# Nanobody mutations at a helix-and-sheet site of a DcrB-related protein

A site that mixes hydrophobic side chains with polar groups and opposite charges poses a chemical problem: a binder must cover the nonpolar surface while replacing the hydrogen bonds to water that it disrupts. The target, a DcrB-related protein from an unclassified Myxococcus, presented such a site. All structures and binding effects described here were computed rather than measured.

Target sequence: MSPRNSLRHGALTLSLPEGWQDTSQVIALGPEDGGFRPSVVVSVEPVKPSETAQQLAARMLSSIQQHAQSLTLLSERQVTHGDKVGVQREYILTLQGARIAQLQFCTVKEGMGLTFTFSQREDRFRATRAVGEAVFAQARVGGALEATPPRLGFIRA

Starting nanobody: QVQLVESGGGLVQAGGSLRLSCAASGRTSGLLIMGWFRQAPGKEREFVAAIGLRVGSTYYADSVKGRFTISRDNAKNTVYLQMNSLKPEDTAVYYCAATAFPAPVHNEEFYAYWGQGTQVTVSS

Backbone model:
Amino acid sequence: MSPRNSLRHGALTLSLPEGWQDTSQVIALGPEDGGFRPSVVVSVEPVKPSETAQQLAARMLSSIQQHAQSLTLLSERQVTHGDKVGVQREYILTLQGARIAQLQFCTVKEGMGLTFTFSQREDRFRATRAVGEAVFAQARVGGALEATPPRLGFIRA
Amino acid sequence: QVQLVESGGGLVQAGGSLRLSCAASGRTSGLLIMGWFRQAPGKEREFVAAIGLRVGSTYYADSVKGRFTISRDNAKNTVYLQMNSLKPEDTAVYYCAATAFPAPVHNEEFYAYWGQGTQVTVSS
């Protein structure tokens, strides 16, 4: 029996029947910036109770390195965003001829692995990365058993 | 590194059904998302459906919701697109695509691997 099974998007909360899964992708898109639209995507996956944010981040990086034709890792460190502790990294990828920077924050909570990814053109990244960090910092991760309605996801950003 | 091969396209009358397959081979470990895009003559390529390879989450373009179903056979590294209630507007070349990068599933720029495409033609 799951102690919590619900879907939350802004003011919306749905109680899901047992065995039903939230299939939403949480995406926020920024205004077009030189032919590119920056974004924040939140990826959610179940993890073992013992899996750490560091282990999640490591396997994500391994997958990215395996599939990237060009990857430059700029930084990786432990970061705290509000009540969320995890691993944050910055890297540059070449995709379809474009150079894309990603700021990525991996955290775990109550059996769920969460990966927040801000994507931007390489040449705009330094000027705009604080926007991505602000979205990460303001995100709240709530549980199914909370009495208070969830207040915020990335949809309002 | 990863090769995607589509199959199952063809000619079908409006109201009919087709099932597309996309087999992935090569270094498929670490892929996060596989999906389908389509391109009709004279139009830009558009998102159709995607499936997350970790938890099986599915995503659909509004134009196909309720008619198309994406699914996956984990053991075969294959995703399927079951297309029901087909309309002439569904006529297009359908492309399978895959990525290992966290990204908006609708944004083709983030898909690193693409198949050659399979033609679907829906006659009235």
């Amino acid at each position: 029996m799951s102690p919590r099974n619900s879907l939350r998007h802004g003011a919306l909360t749905l109680s899901l029947p047992e065995g039903w899964q939230d299939t939403s992708q949480v995406i926020a898109l920024g205004p077009e910036d030189g032919g590119f639209r920056p974004s924040v995507v939140v990826s959610v996956e179940p993890v073992k109770p013992s899996e750490t944010a560091q282990q999640l981040a490591a396997r994500m990086l391994s997958s990215i390195q395996q599939h990237a034709q060009s990857l430059t890792l700029l930084s990786e460190r432990q970061v705290t965003h509000g009540d969320k502790v995890g691993v944050q990294r910055e890297y540059i990828l070449t995709l379809q001829g474009a150079r894309i920077a990603q700021l990525q924050f991996c955290t775990v909570k109550e059996g769920m692995g969460l990966t927040f990814t801000f994507s931007q053109r390489e040449d705009r990244f330094r000027a705009t990365r604080a926007v991505g960090e602000a979205v990460f910092a303001q995100a709240r991760v709530g549980g199914a058993l909370e009495a208070t309605p969830p207040r915020l996801g990335f949809i309002r950003a | 590194q990863v090769q995607l091969v589509e199959s199952g396209g063809g000619l079908v009358q409006a109201g009919g059904s087709l099932r597309l397959s996309c087999a992935a081979s090569g270094r498929t470990s670490g892929l996060l998302i596989m999906g389908w895009f389509r391109q009709a003559p004279g139009k830009e390529r558009e998102f159709v459906a995607a499936i997350g390879l970790r938890v099986g989450s599915t995503y659909y373009a509004d134009s196909v919701k309720g008619r198309f179903t994406i699914s996956r056979d984990n053991a075969k590294n294959t995703v399927y697109l079951q297309m029901n209630s087909l309309k002439p507007e569904d006529t297009a070349v359908y492309y399978c695509a895959a990525t290992a990068f966290p990204a908006p599933v609708h944004n083709e720029e983030f898909y690193a691997y693409w198949g050659q495409g399979t033609q679907v033609t829906v006659s009235s």

Numbering runs sequentially along each chain, not by an antibody scheme. All mutations were in the binder, and each variant was built on and compared with the baseline, the best design at that point. Initially, the binder's CDR1 loop lay against the target helix bearing Q66 and H67, CDR2 met a polar edge near target T23 and E45, and CDR3 spanned helix and strands.

## The helix around target H67

Carrying S29I and Y113S, the binder formed a weaker predicted interaction than the baseline, and the starting design was kept. The backbone of binder S29 had hydrogen-bonded to target Q66 and H67, while binder Y113 both packed against and hydrogen-bonded to that histidine. The variant could not be placed reliably. Serine may have been too short to replace the tyrosine, although neither mutation was tested alone.

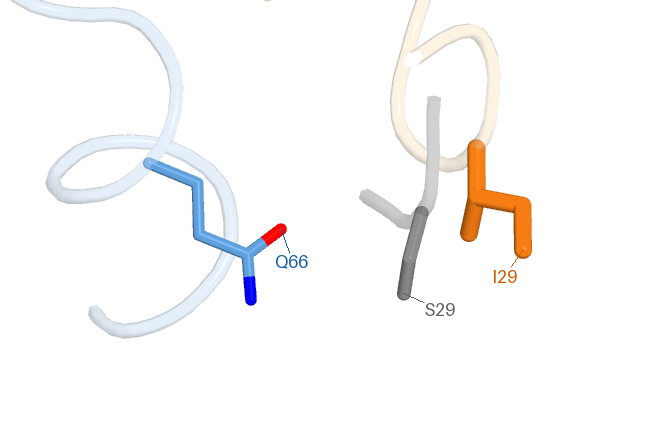
S29I is shown near target Q66, with the old side chain gray, the new one orange and the target blue. Each close-up shows one of several predicted models, with close polar atoms joined by dashes; the text counts only contacts that most of the models share.

The predicted outcome of I33R with F101I was an improvement in target engagement, and both were carried forward. Binder I33 had made no consistent contact, and R33 only grazed target Q25. Binder F101 had rested against target I64, H67, A68, L93 and L95, whereas I101 kept just I64 and L93. A compact aliphatic group may have fitted this hydrophobic patch more easily than a ring, but the arginine could also have contributed.

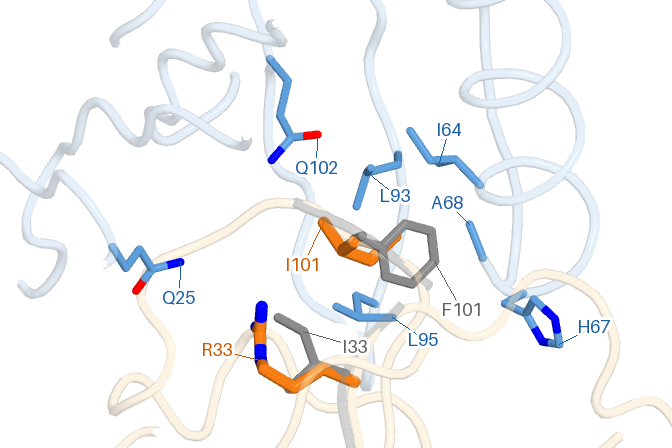
F101I and I33R are shown with target Q25, I64, H67, A68, L93 and L95.

Given I101F and H106G, the variant was expected to fall short of the baseline in binding, and it was dropped. The restored phenylalanine regained its earlier contacts, but binder P102 lost its packing against target I64. Glycine removed the faint contact of binder H106 with target I27 and L29. New contacts from binder Q1 and R27 to target Q66 did not offset these changes. The result was consistent with a preference for isoleucine, though glycine might also have loosened the loop.

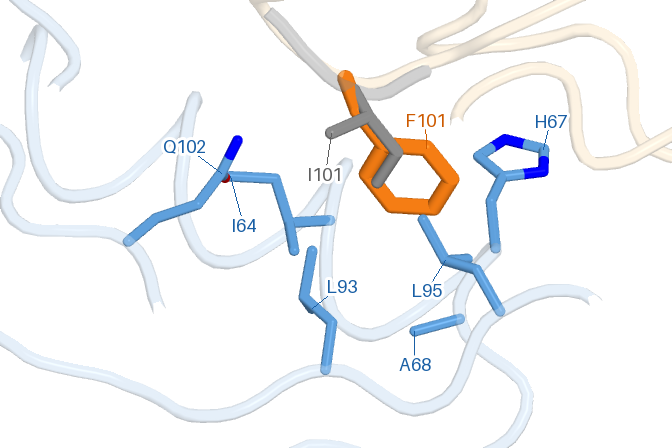
I101F is shown among target I64, H67, A68, L93, L95 and Q102.

## The hydrophobic strands and the helical rim

In essence, G30L with F110N pushed predicted binding sharply downward, leaving the baseline in place. Binder G30 had lightly touched target S63 and H67, and binder F110 had packed against target F36, L95, I100 and S119. No dependable pose emerged. Asparagine was probably a poor substitute for a ring in these largely nonpolar surroundings, and leucine may have crowded the helix.

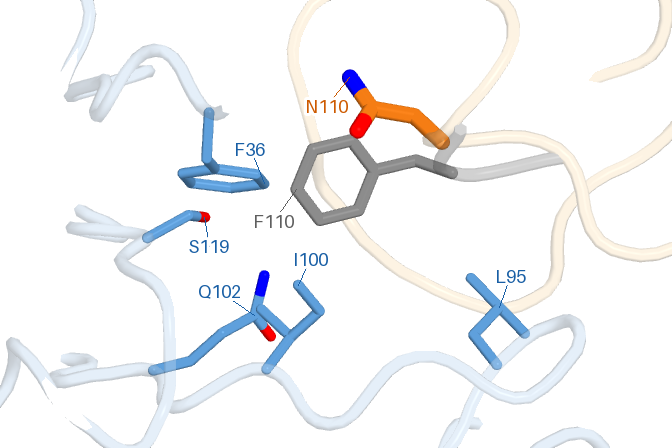
F110N is shown with target F36, L95, I100 and S119, with the variant laid onto the earlier design's pose.

With V105I and F110H introduced, the baseline remained by far the better predicted binder. Binder V105 had packed against target Q25 and hydrogen-bonded to it through the backbone, but the variant's contacts could not be assigned. Histidine preserved a ring at binder position 110 while making it more polar. This suggested that hydrophobicity mattered there, although the extra bulk of binder I105 was another possible cause.

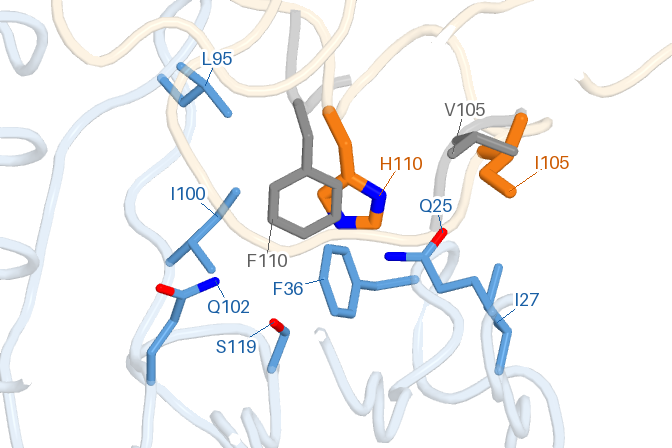
F110H and V105I are shown with target Q25, I27, F36, L95, I100 and S119.

For the G30Y and L31I variant, modelled binding deteriorated greatly, and neither mutation was kept. Binder L31 had leaned on target H67, with binder G30 skirting the same helix. The model settled on no trustworthy arrangement. Glycine permits close approach and unusual backbone angles, either of which tyrosine might have prevented, and a β-branched neighbor could have added strain.

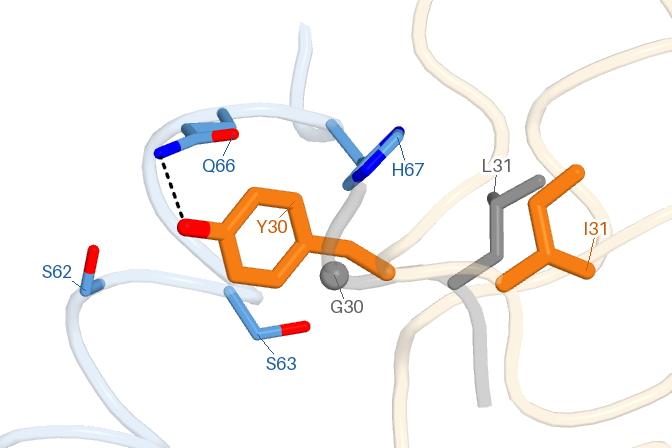
G30Y and L31I are shown beside target S62, S63, Q66 and H67.

Carrying R27N and P104V, the binder was predicted to interact more weakly than the baseline, which was retained. Binder position 27 only brushed target Q66 and H67 with either side chain. Binder P104 had covered target I27, S39 and V41, and valine lost S39, although binder P102 gained contact with target M60. Proline's rigid ring may have helped shape CDR3 against the strands.

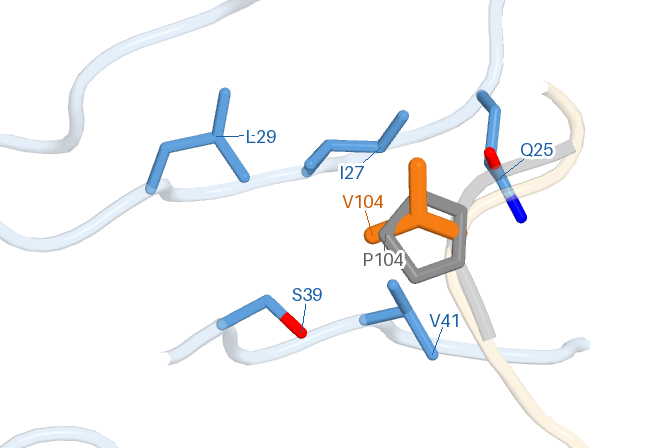
P104V is shown with target Q25, I27, L29, S39 and V41.

The computed outcome of L32Y with E109D was a large loss of engagement, so the pair was discarded. Binder L32 had made marginal contact with target M60. Binder E109 had packed against target F36, with a backbone hydrogen bond to target Q96. The variant's placement was uncertain. Aspartate offers less nonpolar surface than glutamate and holds its charge nearer the backbone, which may have suited this patch poorly; alternatively, the tyrosine may have been too large.

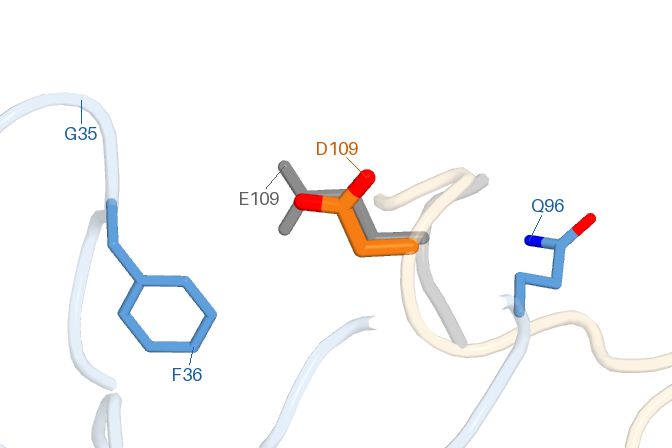
E109D is shown near target G35, F36 and Q96.

## The polar edge around target E45

Given G52R and A103G, the variant was expected to surpass the baseline in binding, and it became the new baseline. Binder G52 had lacked any stable contact, whereas R52 formed a salt bridge with target E45 and hydrogen bonds to the backbones of target T23 and V44. Arginine's long reach and multiple donors plausibly suited this cluster of acceptors, though its effect was not isolated.

Binder G103 lost the backbone hydrogen bond that alanine had made to target Q25. Elsewhere, binder G30 and S57 gained hydrogen bonds to target S63 and T23, respectively, while binder F110 lost its packing against target I100.

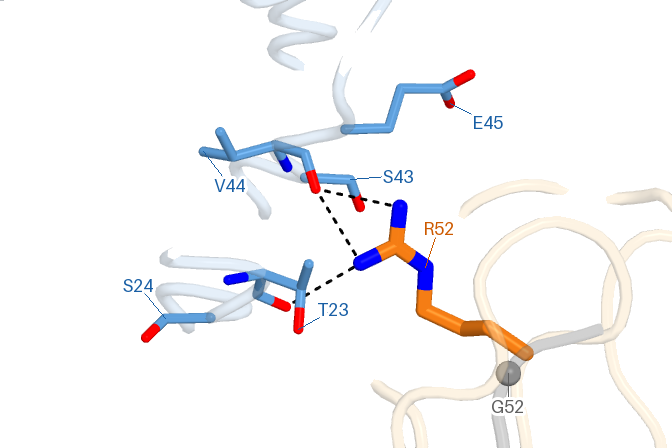
G52R is shown with target T23, S24, S43, V44 and E45.

Overall, R54K with Y59E left predicted binding about where it was, and the baseline stood. Like the arginine, binder K54 formed a salt bridge with target E45 while lying near the positive target R59, and it added a hydrogen bond to the backbone of target P46. Binder E59 lost the tyrosine's contacts with target T23 and Q25, and binder R52 lost its salt bridge. Gains, including new packing by binder V55, P104 and F110, may have balanced these losses.

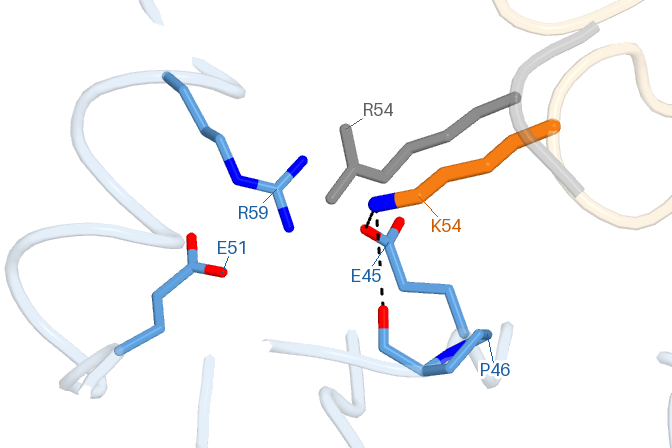
R54K is shown with target E45, P46, E51 and R59.

## The surface beneath CDR3

With L32F and A112N in place, the baseline was roughly matched as a predicted binder, and neither mutation was adopted. In this background, neither leucine nor phenylalanine at binder position 32 touched the target consistently. Binder A112 had grazed target Q96, whereas N112 hydrogen-bonded to the backbone of target H67. That bond may only have repaid the cost of stripping water from the amide.

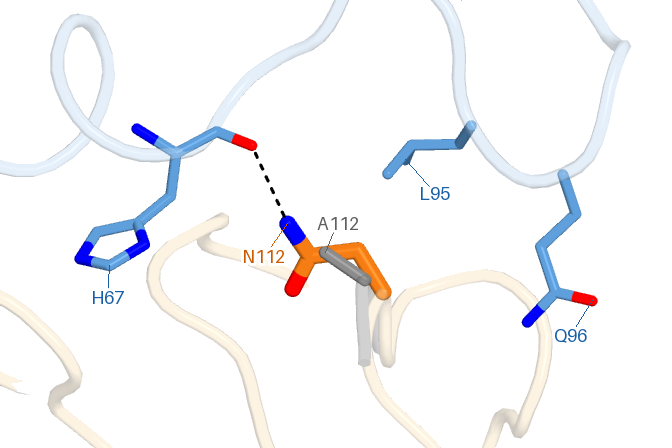
A112N is shown beside target H67, L95 and Q96.

For the A100L and I101L variant, predicted binding deteriorated severely, and the baseline was kept. Binder A100 had sat against target S63 and H67, and binder I101 against target I64, A68, L93 and L95. The mutated complex could not be modelled with confidence. A space that accommodated alanine's methyl group may have been too tight for leucine, and the altered branching next to it could have worsened the fit.

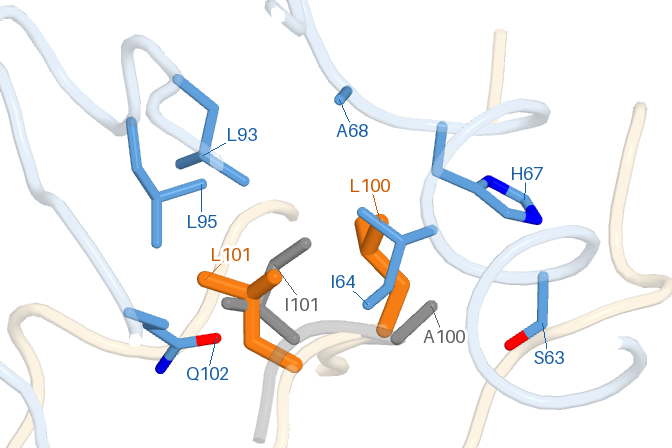
A100L and I101L are shown with target S63, I64, H67, A68, L93 and L95.

Carrying I101L and P102Y, the binder formed a weaker modelled interaction than the baseline and was set aside. Binder L101 kept target I64, L93 and L95 but lost A68. Leucine was therefore compatible with a defined pose, which pointed toward A100L in the preceding loss. Binder Y102 kept proline's contact with target T117 and its backbone hydrogen bond to target Q102, exchanging target I64 for S43, M60 and T115. The larger ring may have shifted the binder, since the hydrogen bond from binder G30 to target S63 disappeared.

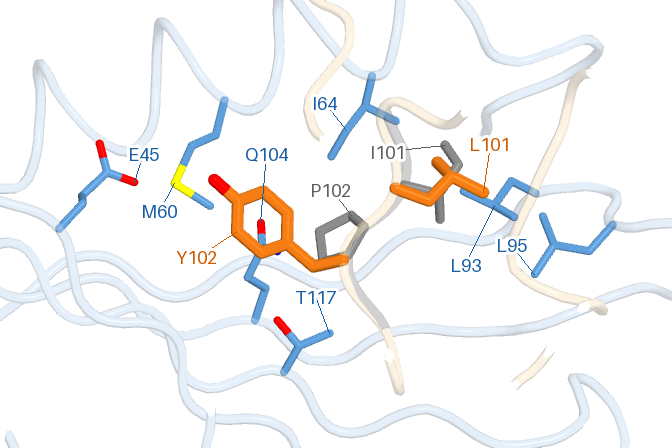
P102Y and I101L are shown with target M60, I64, L93, L95, Q104 and T117.

The predicted outcome of S29T with E109L was improved engagement, and both entered the baseline. Binder T29 preserved serine's backbone hydrogen bond to target H67. Binder E109 had by then only skimmed the target, whereas L109 packed against target F36, L95 and I100 and hydrogen-bonded through its backbone to target Q96. Replacing a carboxylate with a hydrocarbon beside this nonpolar patch was the likelier explanation, though the mutations were not separated. Binder L32 also gained packing against target M60, while binder Y59 and V105 lost hydrogen bonds.

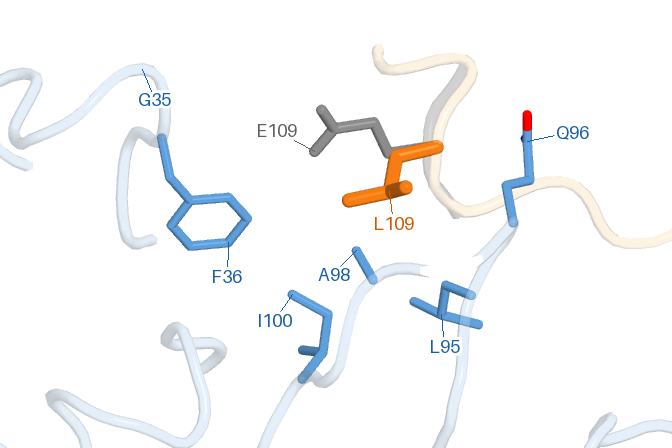
E109L is shown among target G35, F36, L95, Q96, A98 and I100.

## CDR1 and CDR2 beside target R59

Given L31E and R54S, the variant was expected to bind less well than the baseline and was not retained. Binder E31 traded leucine's packing against target H67 for a salt bridge with target R59, but also lay near the negative target E45. Binder S54 lost the arginine's salt bridge to target E45 and its packing against target R59. The backbone hydrogen bonds of binder T29 and G30 vanished too, suggesting that the new ion pair came at the expense of CDR1's seating.

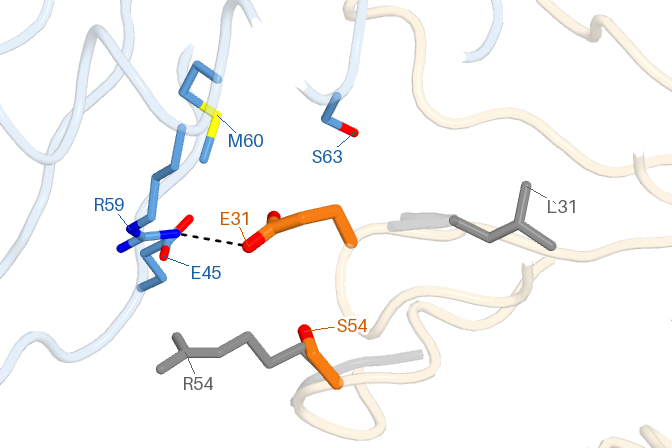
L31E and R54S are shown with target E45, R59, M60 and S63, with the old binder laid onto the new pose.

Together, G30V and R54N drove predicted binding steeply downward, and the baseline was unchanged. Binder V30 packed against target S63, Q66 and H67 but lost glycine's backbone hydrogen bond to S63, and binder T29, L31 and L32 all lost contacts with the helix. Binder N54 scarcely reached target E45 and could not form a salt bridge. Displacement of CDR1 and loss of the charge probably both contributed.

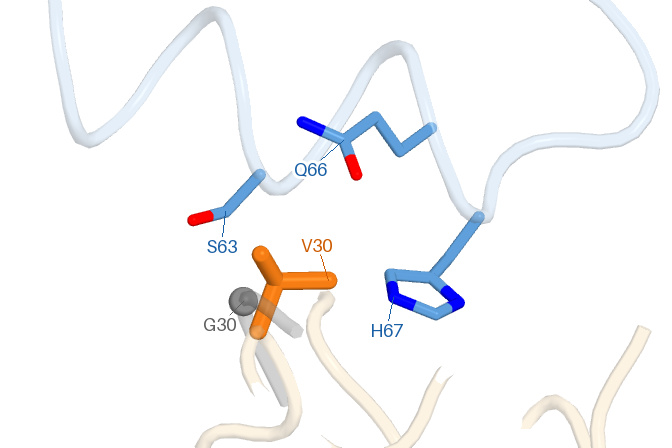
G30V is shown beside target S63, Q66 and H67.

## The whole interface

The best design carried S29T, I33R, G52R, F101I, A103G and E109L. It was predicted to bind far better than the starting nanobody, and its interface was modelled with confidence.

Final sequence: QVQLVESGGGLVQAGGSLRLSCAASGRTTGLLRMGWFRQAPGKEREFVAAIRLRVGSTYYADSVKGRFTISRDNAKNTVYLQMNSLKPEDTAVYYCAATAIPGPVHNELFYAYWGQGTQVTVSS

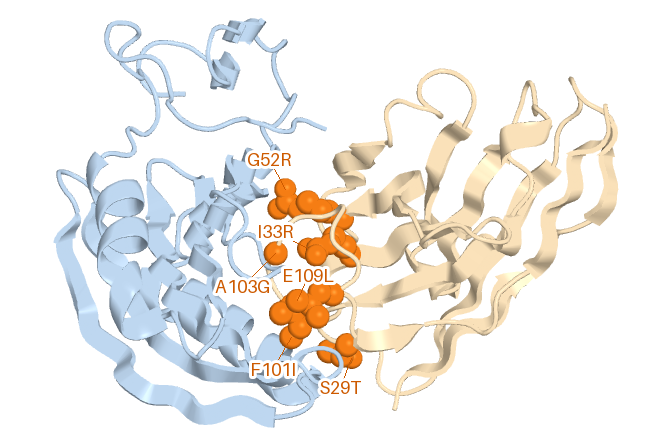
The final complex is shown with the target pale blue, the binder pale orange and the side chains that differ from the start as orange spheres.

The predictions favored a hydrophobic CDR3 of closely matched shape: binder I101 against target I64, A68, L93 and L95, binder L109 against target F36, L95 and I100, and a nonpolar ring at binder position 110. Binder P102 and P104 lay over the strands. At the polar edge, the predictions favored long, positive side chains at binder positions 52 and 54, facing target E45. Along the helix, they favored the small binder residues G30 and A100, with binder L31 and Y113 against target H67.

The changes to avoid, on these predictions, were added bulk at binder positions 30 and 100, polar replacements at 110, an acid at 31 or 109, short neutral residues at 54, and loss of either proline. Because mutations came in pairs, each positional preference remained an inference. New contacts alone did not ensure better predicted binding, especially when CDR1 lost its backbone hydrogen bonds to the helix.